This site asked a binder to satisfy two kinds of chemistry at once. Hydrophobic leucine, valine and methionine side chains lay near charged and polar groups, which are costly to bury without a partner. The target was oligoribonuclease from Gammaproteobacteria, an enzyme that degrades very short RNAs, and the binder was a helical protein of 72 residues.

Target sequence: MNETNFIWCDLEMTGLDPDIHYPVEIATLITNSRFEIIAEGPDLIIHQPSNVLKKSSPVAKTMHETSGLWDKITSSSISIEEAEIKTLEFLRKHASPGISPMCGNTISQDRRFLIKYMPKLAEFFHYRHLDVTSLKIVYETLEKDKNITFSKKNTHRAMDDIKESVAELNFYLKHMIKQDEIL

Starting binder: MSKKEKIAKAILEGLESLQYSMQKDDKKGMKVAIKYIKEMIDKQYNEIGEPFLDGDAELVYKTIEEAEKILS

A model of the two together, with the target as the first chain:
């Protein structure tokens, strides 16, 4: 495995509180050290019973209904444990355990859920984060021309949202860092 | 928990969702959260007979204003 590979993750959840809410979709992908996508992992819709879904936050429920995810959750045959296993099988083909930071947008929230529900997957990442939202904050603070912005669709489907996170990072690299000087 | 307290809790849960959506630049999530918060504020007015002016009301209204500016 190439130790410079980066693991990108996105989790869809029934709400924002891991003590109440549950994961319902997970996707991962791999980039190289230039942040080019080199492998797409499985995009797994995770079964949750109706008593879990009934406790969804109203905002999360509306978003999943709008994205088309809501109806697929109850029909899925994939458990949280199976989703963790299948995800780890993919990651082990492309990265060494404990080396890659967890990459995404506001990714610390996803990590809270992974620590609780998929602890073996959470441990596969280095403890550090590559959080594209931090770069967004810096970019928006420093960029004087408000016409030079990145726009996301945010479909609330895990693989699509990860791909937008990678595209967002590459946008900031192009506009904030001289590429000729990156080794 | 009283009906007023349940509505206030729902408003604050909606605020958390709005702030999360703002962090992720999630315009769809922002719109859904704003709508939900406004519905709960209206519910307090219609069912309790009181405007939402207590506790964290200033933060809630200010955050909605900021989000609506982003959406415009």
């Amino acid at each position: 495995m190439n130790e410079t590979n980066f693991i990108w993750c996105d989790l869809e959840m029934t709400g924002l509180d891991p003590d109440i809410h549950y994961p319902v979709e997970i996707a991962t992908l791999i980039t190289n050290s230039r942040f080019e996508i080199i492998a797409e992992g499985p995009d797994l819709i995770i079964h949750q019973p109706s008593n879990v879904l009934k406790k969804s936050s109203p905002v999360a429920k509306t978003m999943h209904e709008t994205s088309g995810l809501w109806d697929k959750i109850t029909s899925s045959s994939i458990s949280i444990e199976e989703a963790e296993i299948k995800t780890l099988e993919f990651l082990r083909k492309h990265a060494s355990p404990g080396i890659s930071p967890m990459c995404g947008n506001t990714i610390s929230q996803d990590r809270r859920f992974l620590i609780k529900y998929m602890p073996k997957l959470a441990e596969f990442f280095h403890y550090r984060h590559l959080d594209v939202t931090s770069l967004k904050i810096v970019y928006e603070t420093l960029e004087k021309d408000k016409n030079i912005t990145f726009s996301k669709k945010n479909t609330h489907r895990a693989m699509d949202d990860i791909k937008e996170s990678v595209a967002e990072l590459n946008f900031y690299l192009k506009h904030m860092i001289k590429q000729d000087e990156i080794l | 928990m009283s009906k007023k307290e349940k509505i206030a809790k729902a408003i604050l849960e909606g605020l958390e969702s709005l702030q999360y959506s703002m962090q992720k630049d999630d315009k769809k999530g922002m719109k859904v959260a704003i709508k939900y918060i406004k519905e709960m504020i209206d519910k307090q007015y219609n069912e309790i007979g009181e405007p939402f002016l207590d506790g964290d009301a200033e933060l809630v209204y200010k955050t909605i204003e900021e989000a609506e500016k982003i959406l415009s």

All structures here were computed, and every gain or loss of binding was a prediction, not a measurement.

In the starting model, the binder's first helix set E16 against target L16, S17 against target V59, and Y20 against target L16, T106 and Q109. Binder K24 formed a salt bridge with target D10. In the following loop, D25 lay against target K136 and D26 hydrogen-bonded to target H156. From the second helix, V32 and Y36 met the target helix bearing P58, V59, T62 and M63. Each round mutated the parent sequence, meaning the best design up to that point.

## Round 1: E16D, S17T

Were the binder to take on E16D and S17T, the predicted result would be a loss of binding. Aspartate, a methylene shorter than glutamate, only grazed target L16, while T17 rested on target V59 as serine had. The shorter reach may have been the cost, though neither mutation was tested alone.

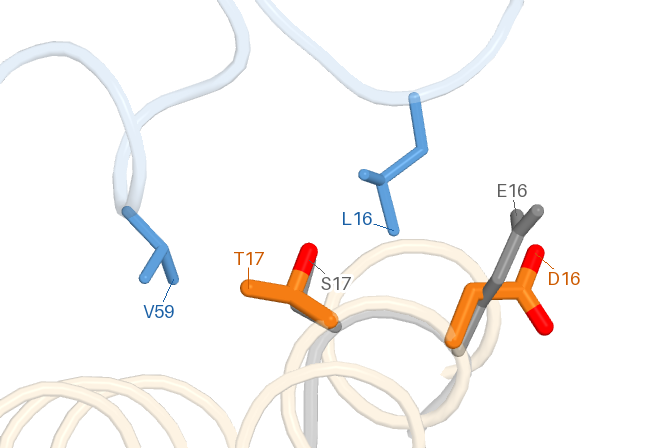
Binder E16D and S17T beside target L16 and V59, with old side chains gray, new ones orange and target residues blue. In every panel, a dashed line is a polar contact in that particular model; the text counts only contacts that most of the models share.

## Round 2: E16K, D26T, A33R

Once E16K, D26T and A33R were introduced, the model described a much weaker binder. It could not be placed reliably, so there were no new contacts to read. The mutations reversed a charge beside target L16, removed the carboxylate next to target H156 and put a long cation near target V59. Their effects could not be separated.

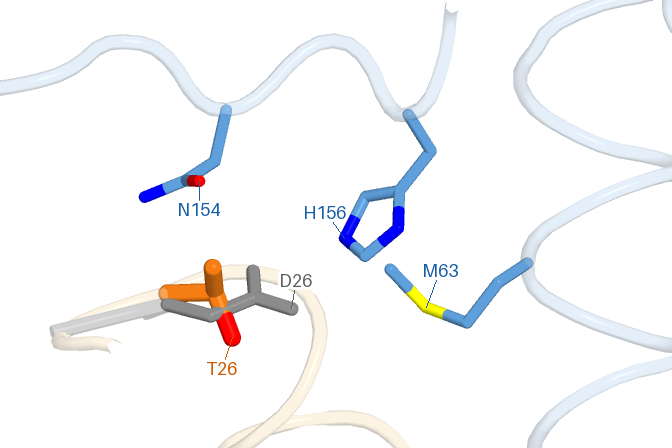
D26T near target M63, N154 and H156, with the variant laid onto the parent's pose.

## Round 3: S17T, Y20T

Predicted affinity after S17T and Y20T stood far below that of the parent sequence, and the binding mode became uncertain. S17T had left the pose intact in round 1, so suspicion fell on Y20T. Threonine probably could not span target L16, T106 and Q109 as the aromatic ring had.

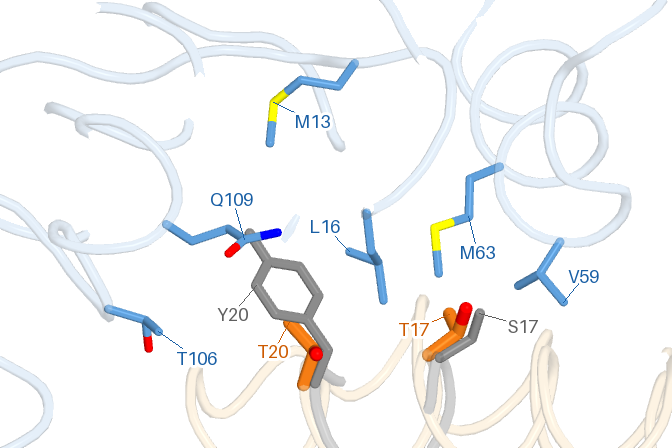
Y20T and S17T with target L16, V59, T106 and Q109.

## Round 4: D26E

With D26E alone, the computed result was a large loss of binding. Aspartate had nestled against target N154 and H156, and glutamate gave no dependable pose. Since the charge was unchanged, the extra length was the likely problem.

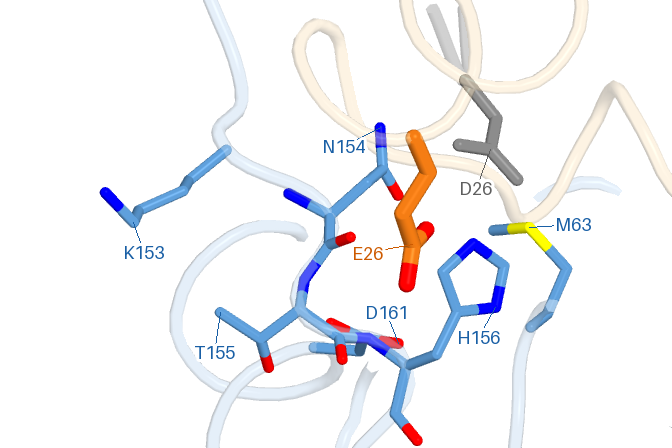
D26E overlaid on the parent's pose, near target N154, H156 and D161.

## Round 5: K24R, D25E, K28R

Once K24R, D25E and K28R were in place, the binder was predicted to be weaker. R24 kept the salt bridge to target D10 and added a hydrogen bond to the backbone of target N105, and R28 settled onto target M63 and T66. E25 paired with target K136 but also approached target E140. Repulsion between those acids may have outweighed the added contacts.

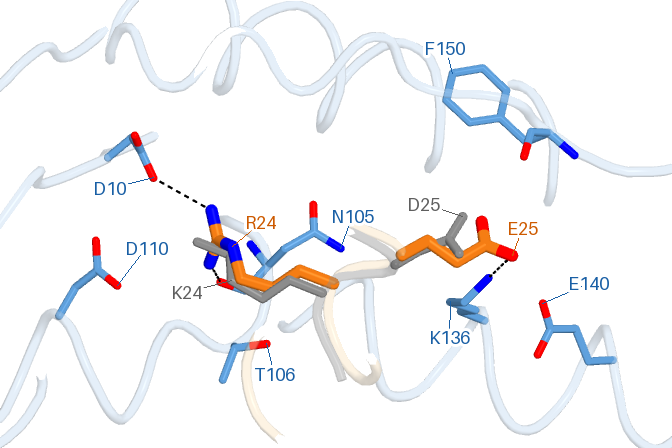
K24R and D25E with target D10, N105, K136 and E140.

## Round 6: E16M, D26L

Modelled affinity after E16M and D26L fell far below the parent's, with no trustworthy placement. Methionine could in principle suit target L16, but leucine is bulkier than aspartate and cannot hydrogen-bond to target H156. The outcome fitted a shortage of room at binder position 26 without proving it.

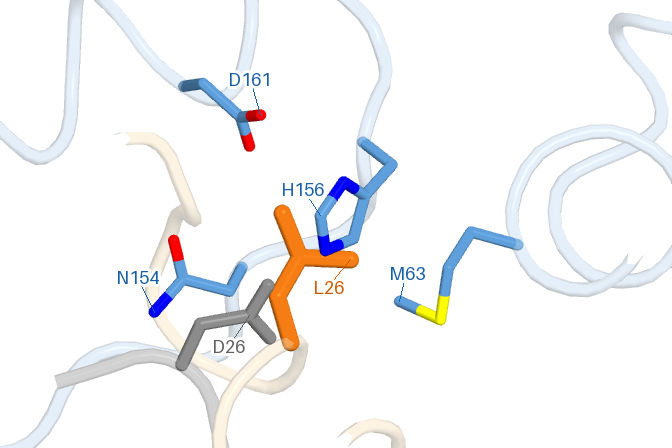
D26L superposed on the parent's pose, beside target M63, N154 and H156.

## Round 7: S21F

For S21F, the predicted result was an improvement in binding. Serine had made no lasting contact, whereas phenylalanine reached from the first helix onto target V59. Covering that hydrophobic side chain probably more than repaid the contact lost between binder K24 and target N105. The S21F design became the parent sequence.

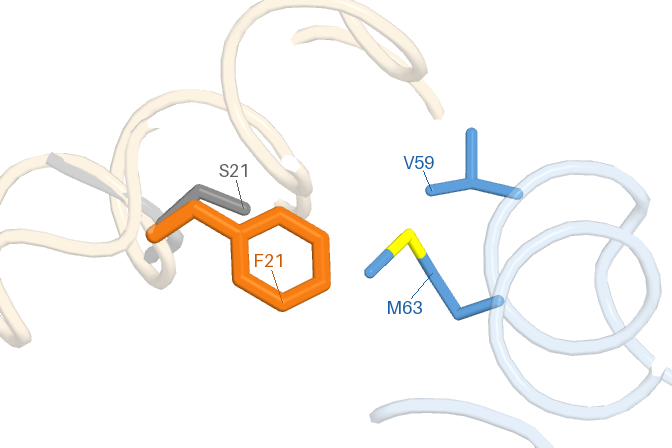
S21F beside target V59 and M63.

## Round 8: Y20S, K28W, V32Y

Once Y20S, K28W and V32Y were introduced, the binder was expected to be much weaker, and its position could not be resolved. Serine removed the ring that had covered target L16, T106 and Q109, while two large aromatics arrived near target M63. Lost packing, crowding or both could have been responsible.

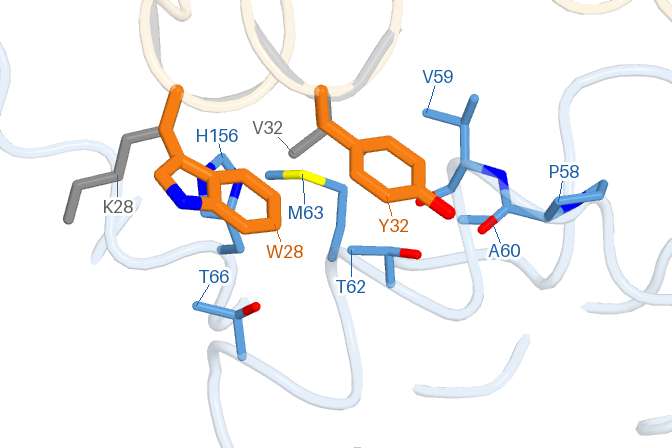
V32Y and K28W near target V59, T62, M63 and T66, with the variant set on the parent's pose.

## Round 9: K27Q, V32Y

Computed affinity after K27Q and V32Y stood well below that of the parent. Q27 only brushed target N154, like the lysine before it. Y32 stayed on target T62 and M63 and hydrogen-bonded to target T66, but gave up target V59. Compact valine seemed the better fit against this helix, although the charge lost at position 27 may also have mattered.

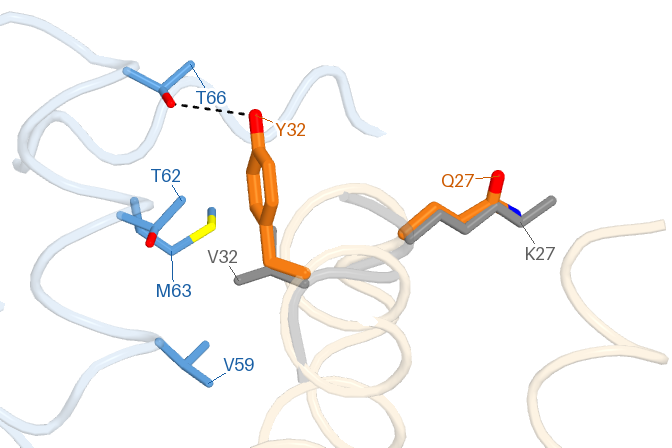
V32Y and K27Q with target V59, T62, M63 and T66.

## Round 10: E13K, D25Y, A33W

Were the binder to carry E13K, D25Y and A33W, the expected result would be a severe loss of binding. No reliable complex emerged. Binder E13 had made no stable contact, but in this parent D25 formed a salt bridge with target K136 and A33 sat against target V59. Large rings at either place may have kept the surfaces apart.

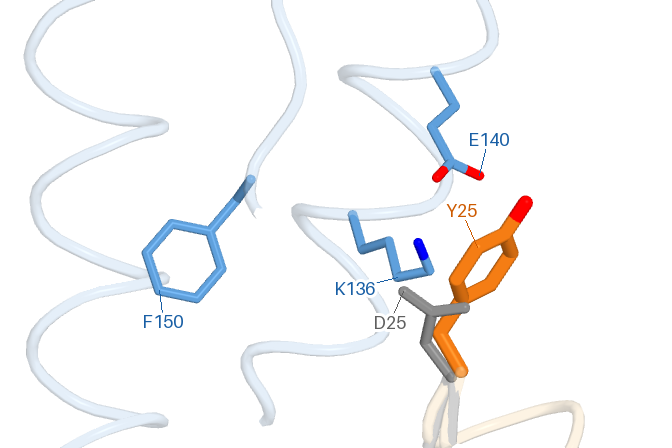
D25Y laid onto the parent's pose, near target K136, E140 and F150.

## Round 11: E13P, D25N, A33G

With E13P, D25N and A33G, the design became a far weaker binder in the model. N25 lay against target K136 and K152 but lost the salt bridge and the backbone hydrogen bond to target N154. G33 hardly reached target V59. Contacts gained elsewhere, including binder F21 on target M63, did not compensate. Proline and glycine both tend to destabilize helices, which may have added to the cost.

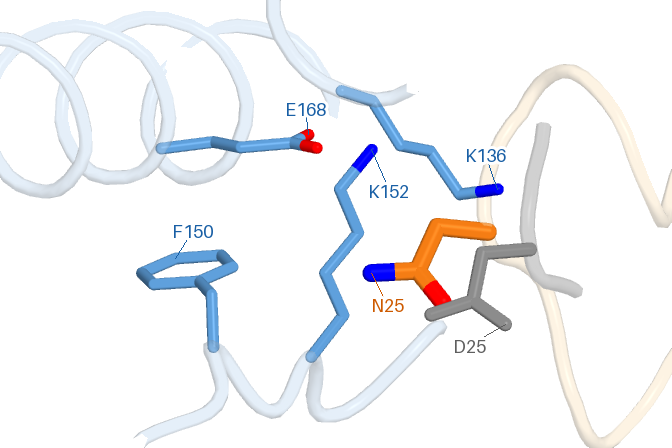
D25N with target K136, F150 and K152.

## Round 12: E16G, Q23R, D25E

Predicted affinity after E16G, Q23R and D25E was much lower than the parent's. G16 largely let go of target L16, as R23 did of target T106, and E25 again came close to target E140. Binder Y20 also left target T106, and binder K24 lost its bonds to target D10 and K152. The damage thus appeared to extend beyond the mutated positions.

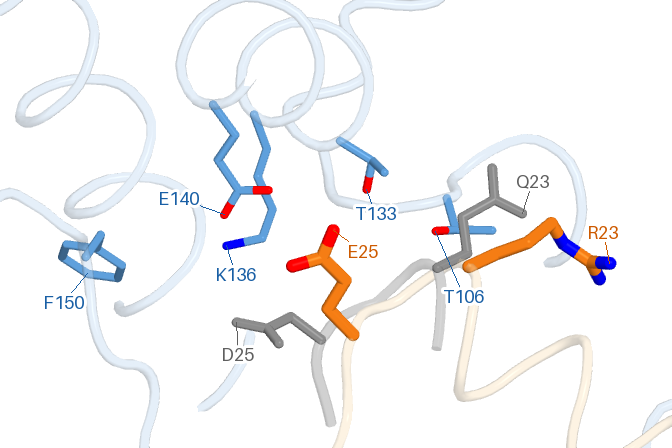
D25E and Q23R with target T106, T133, K136 and E140.

## Round 13: D26Y

The modelled result of D26Y alone was a large loss of binding. The contacts with target N154 and H156 gave way to an uncertain pose. As with glutamate and leucine, the side chain was probably too large for this loop position.

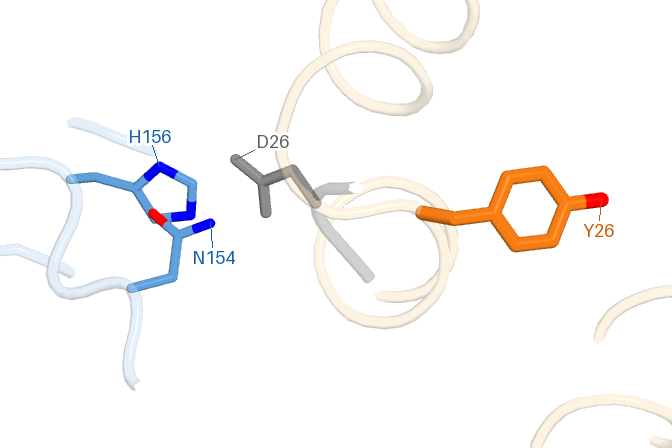
D26Y overlaid on the parent's pose, beside target N154 and H156.

## Round 14: S17D, D25G

Once S17D and D25G were introduced, the design became a tighter binder by prediction. D17 rested on target V59 as serine had, while G25 lost the salt bridge to target K136 and the backbone bond to target N154. These contacts did not explain the gain. Glycine may have eased the turn between the helices, but neither mutation was isolated. Both passed into the new parent sequence.

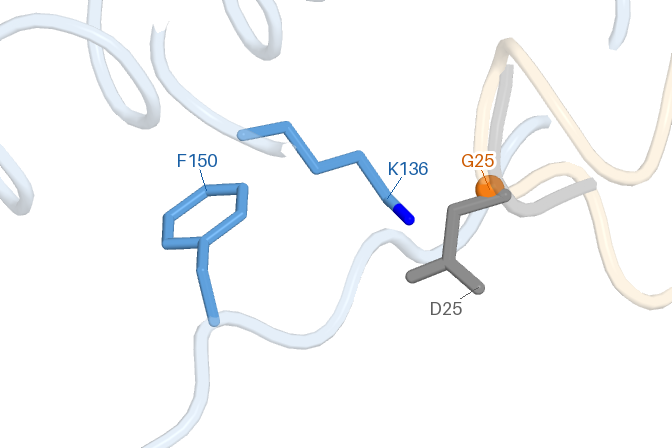
D25G near target K136 and F150.

## Round 15: E16A, F21A

Computed affinity after E16A and F21A stood below that of the parent. Binder position 16 only skimmed target L16 both before and after, whereas A21 lost the contact that the ring had made with target V59. Together with round 7, this pointed to the missing phenylalanine as the likelier cause.

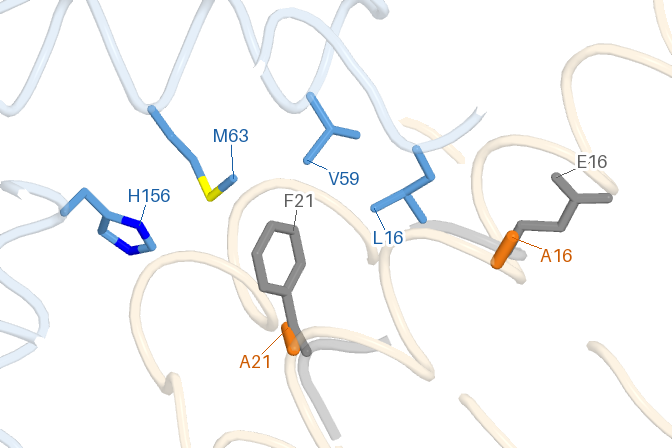
F21A and E16A with target L16, V59 and M63.

## Round 16: D26T, E58H, Y61E

With D26T, E58H and Y61E, the predicted result was improved binding. T26 gave up target N154 and H156 and only grazed target M63. Binder positions 58 and 61, in the third helix, made no consistent contact before or after. Elsewhere, binder F21 moved from target V59 to M63, and binder M22 and Q23 gained backbone hydrogen bonds with target K136 and T133. A small resettling of the interface may have helped, but no single mutation could be credited. D26T had also been part of round 2, so its setting evidently mattered. All three mutations were kept.

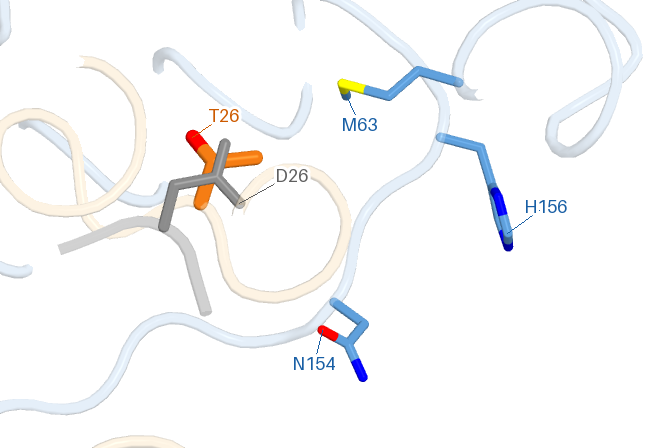
D26T with target M63, N154 and H156.

## What the predictions favored

The best design came from round 16 and carried S17D, S21F, D25G, D26T, E58H and Y61E. Its interface was modelled with confidence, and its predicted binding was far better than that of the starting binder.

Final binder: MSKKEKIAKAILEGLEDLQYFMQKGTKKGMKVAIKYIKEMIDKQYNEIGEPFLDGDAHLVEKTIEEAEKILS

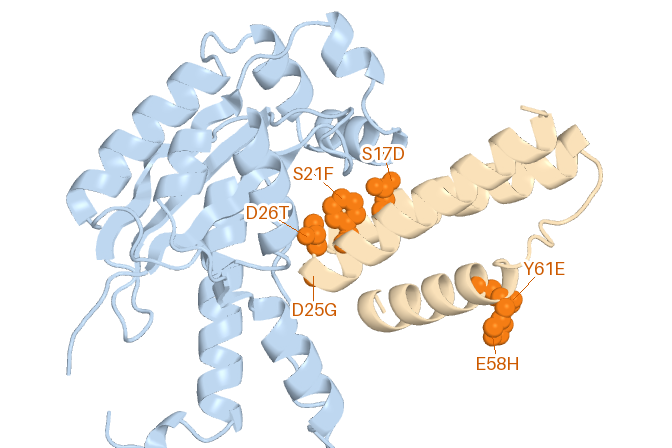
The final complex, with the target pale blue, the binder pale orange and side chains that differ from the start shown as orange spheres.

The predictions favored hydrophobic cover for target V59 and M63. Phenylalanine at binder position 21 was the only mutation to help on its own, and it was accompanied by compact V32 and A33, with Y36 over target P58 and V59. An aromatic ring at binder position 20 suited target L16, T106 and Q109. On the polar side, the best design kept binder K24 paired with target D10 and made backbone hydrogen bonds involving target T133, K136 and K152.

Small side chains were favored in the binder's loop, with glycine at 25 and aspartate or threonine at 26. Neither the salt bridge to target K136 nor the hydrogen bond to target H156 was indispensable. The clearest thing to avoid was a longer or bulkier residue at 26. On evidence from combined mutations only, the predictions also argued against shrinking binder Y20 or F21, enlarging V32 or A33, and extending an acid from position 25 toward target E140.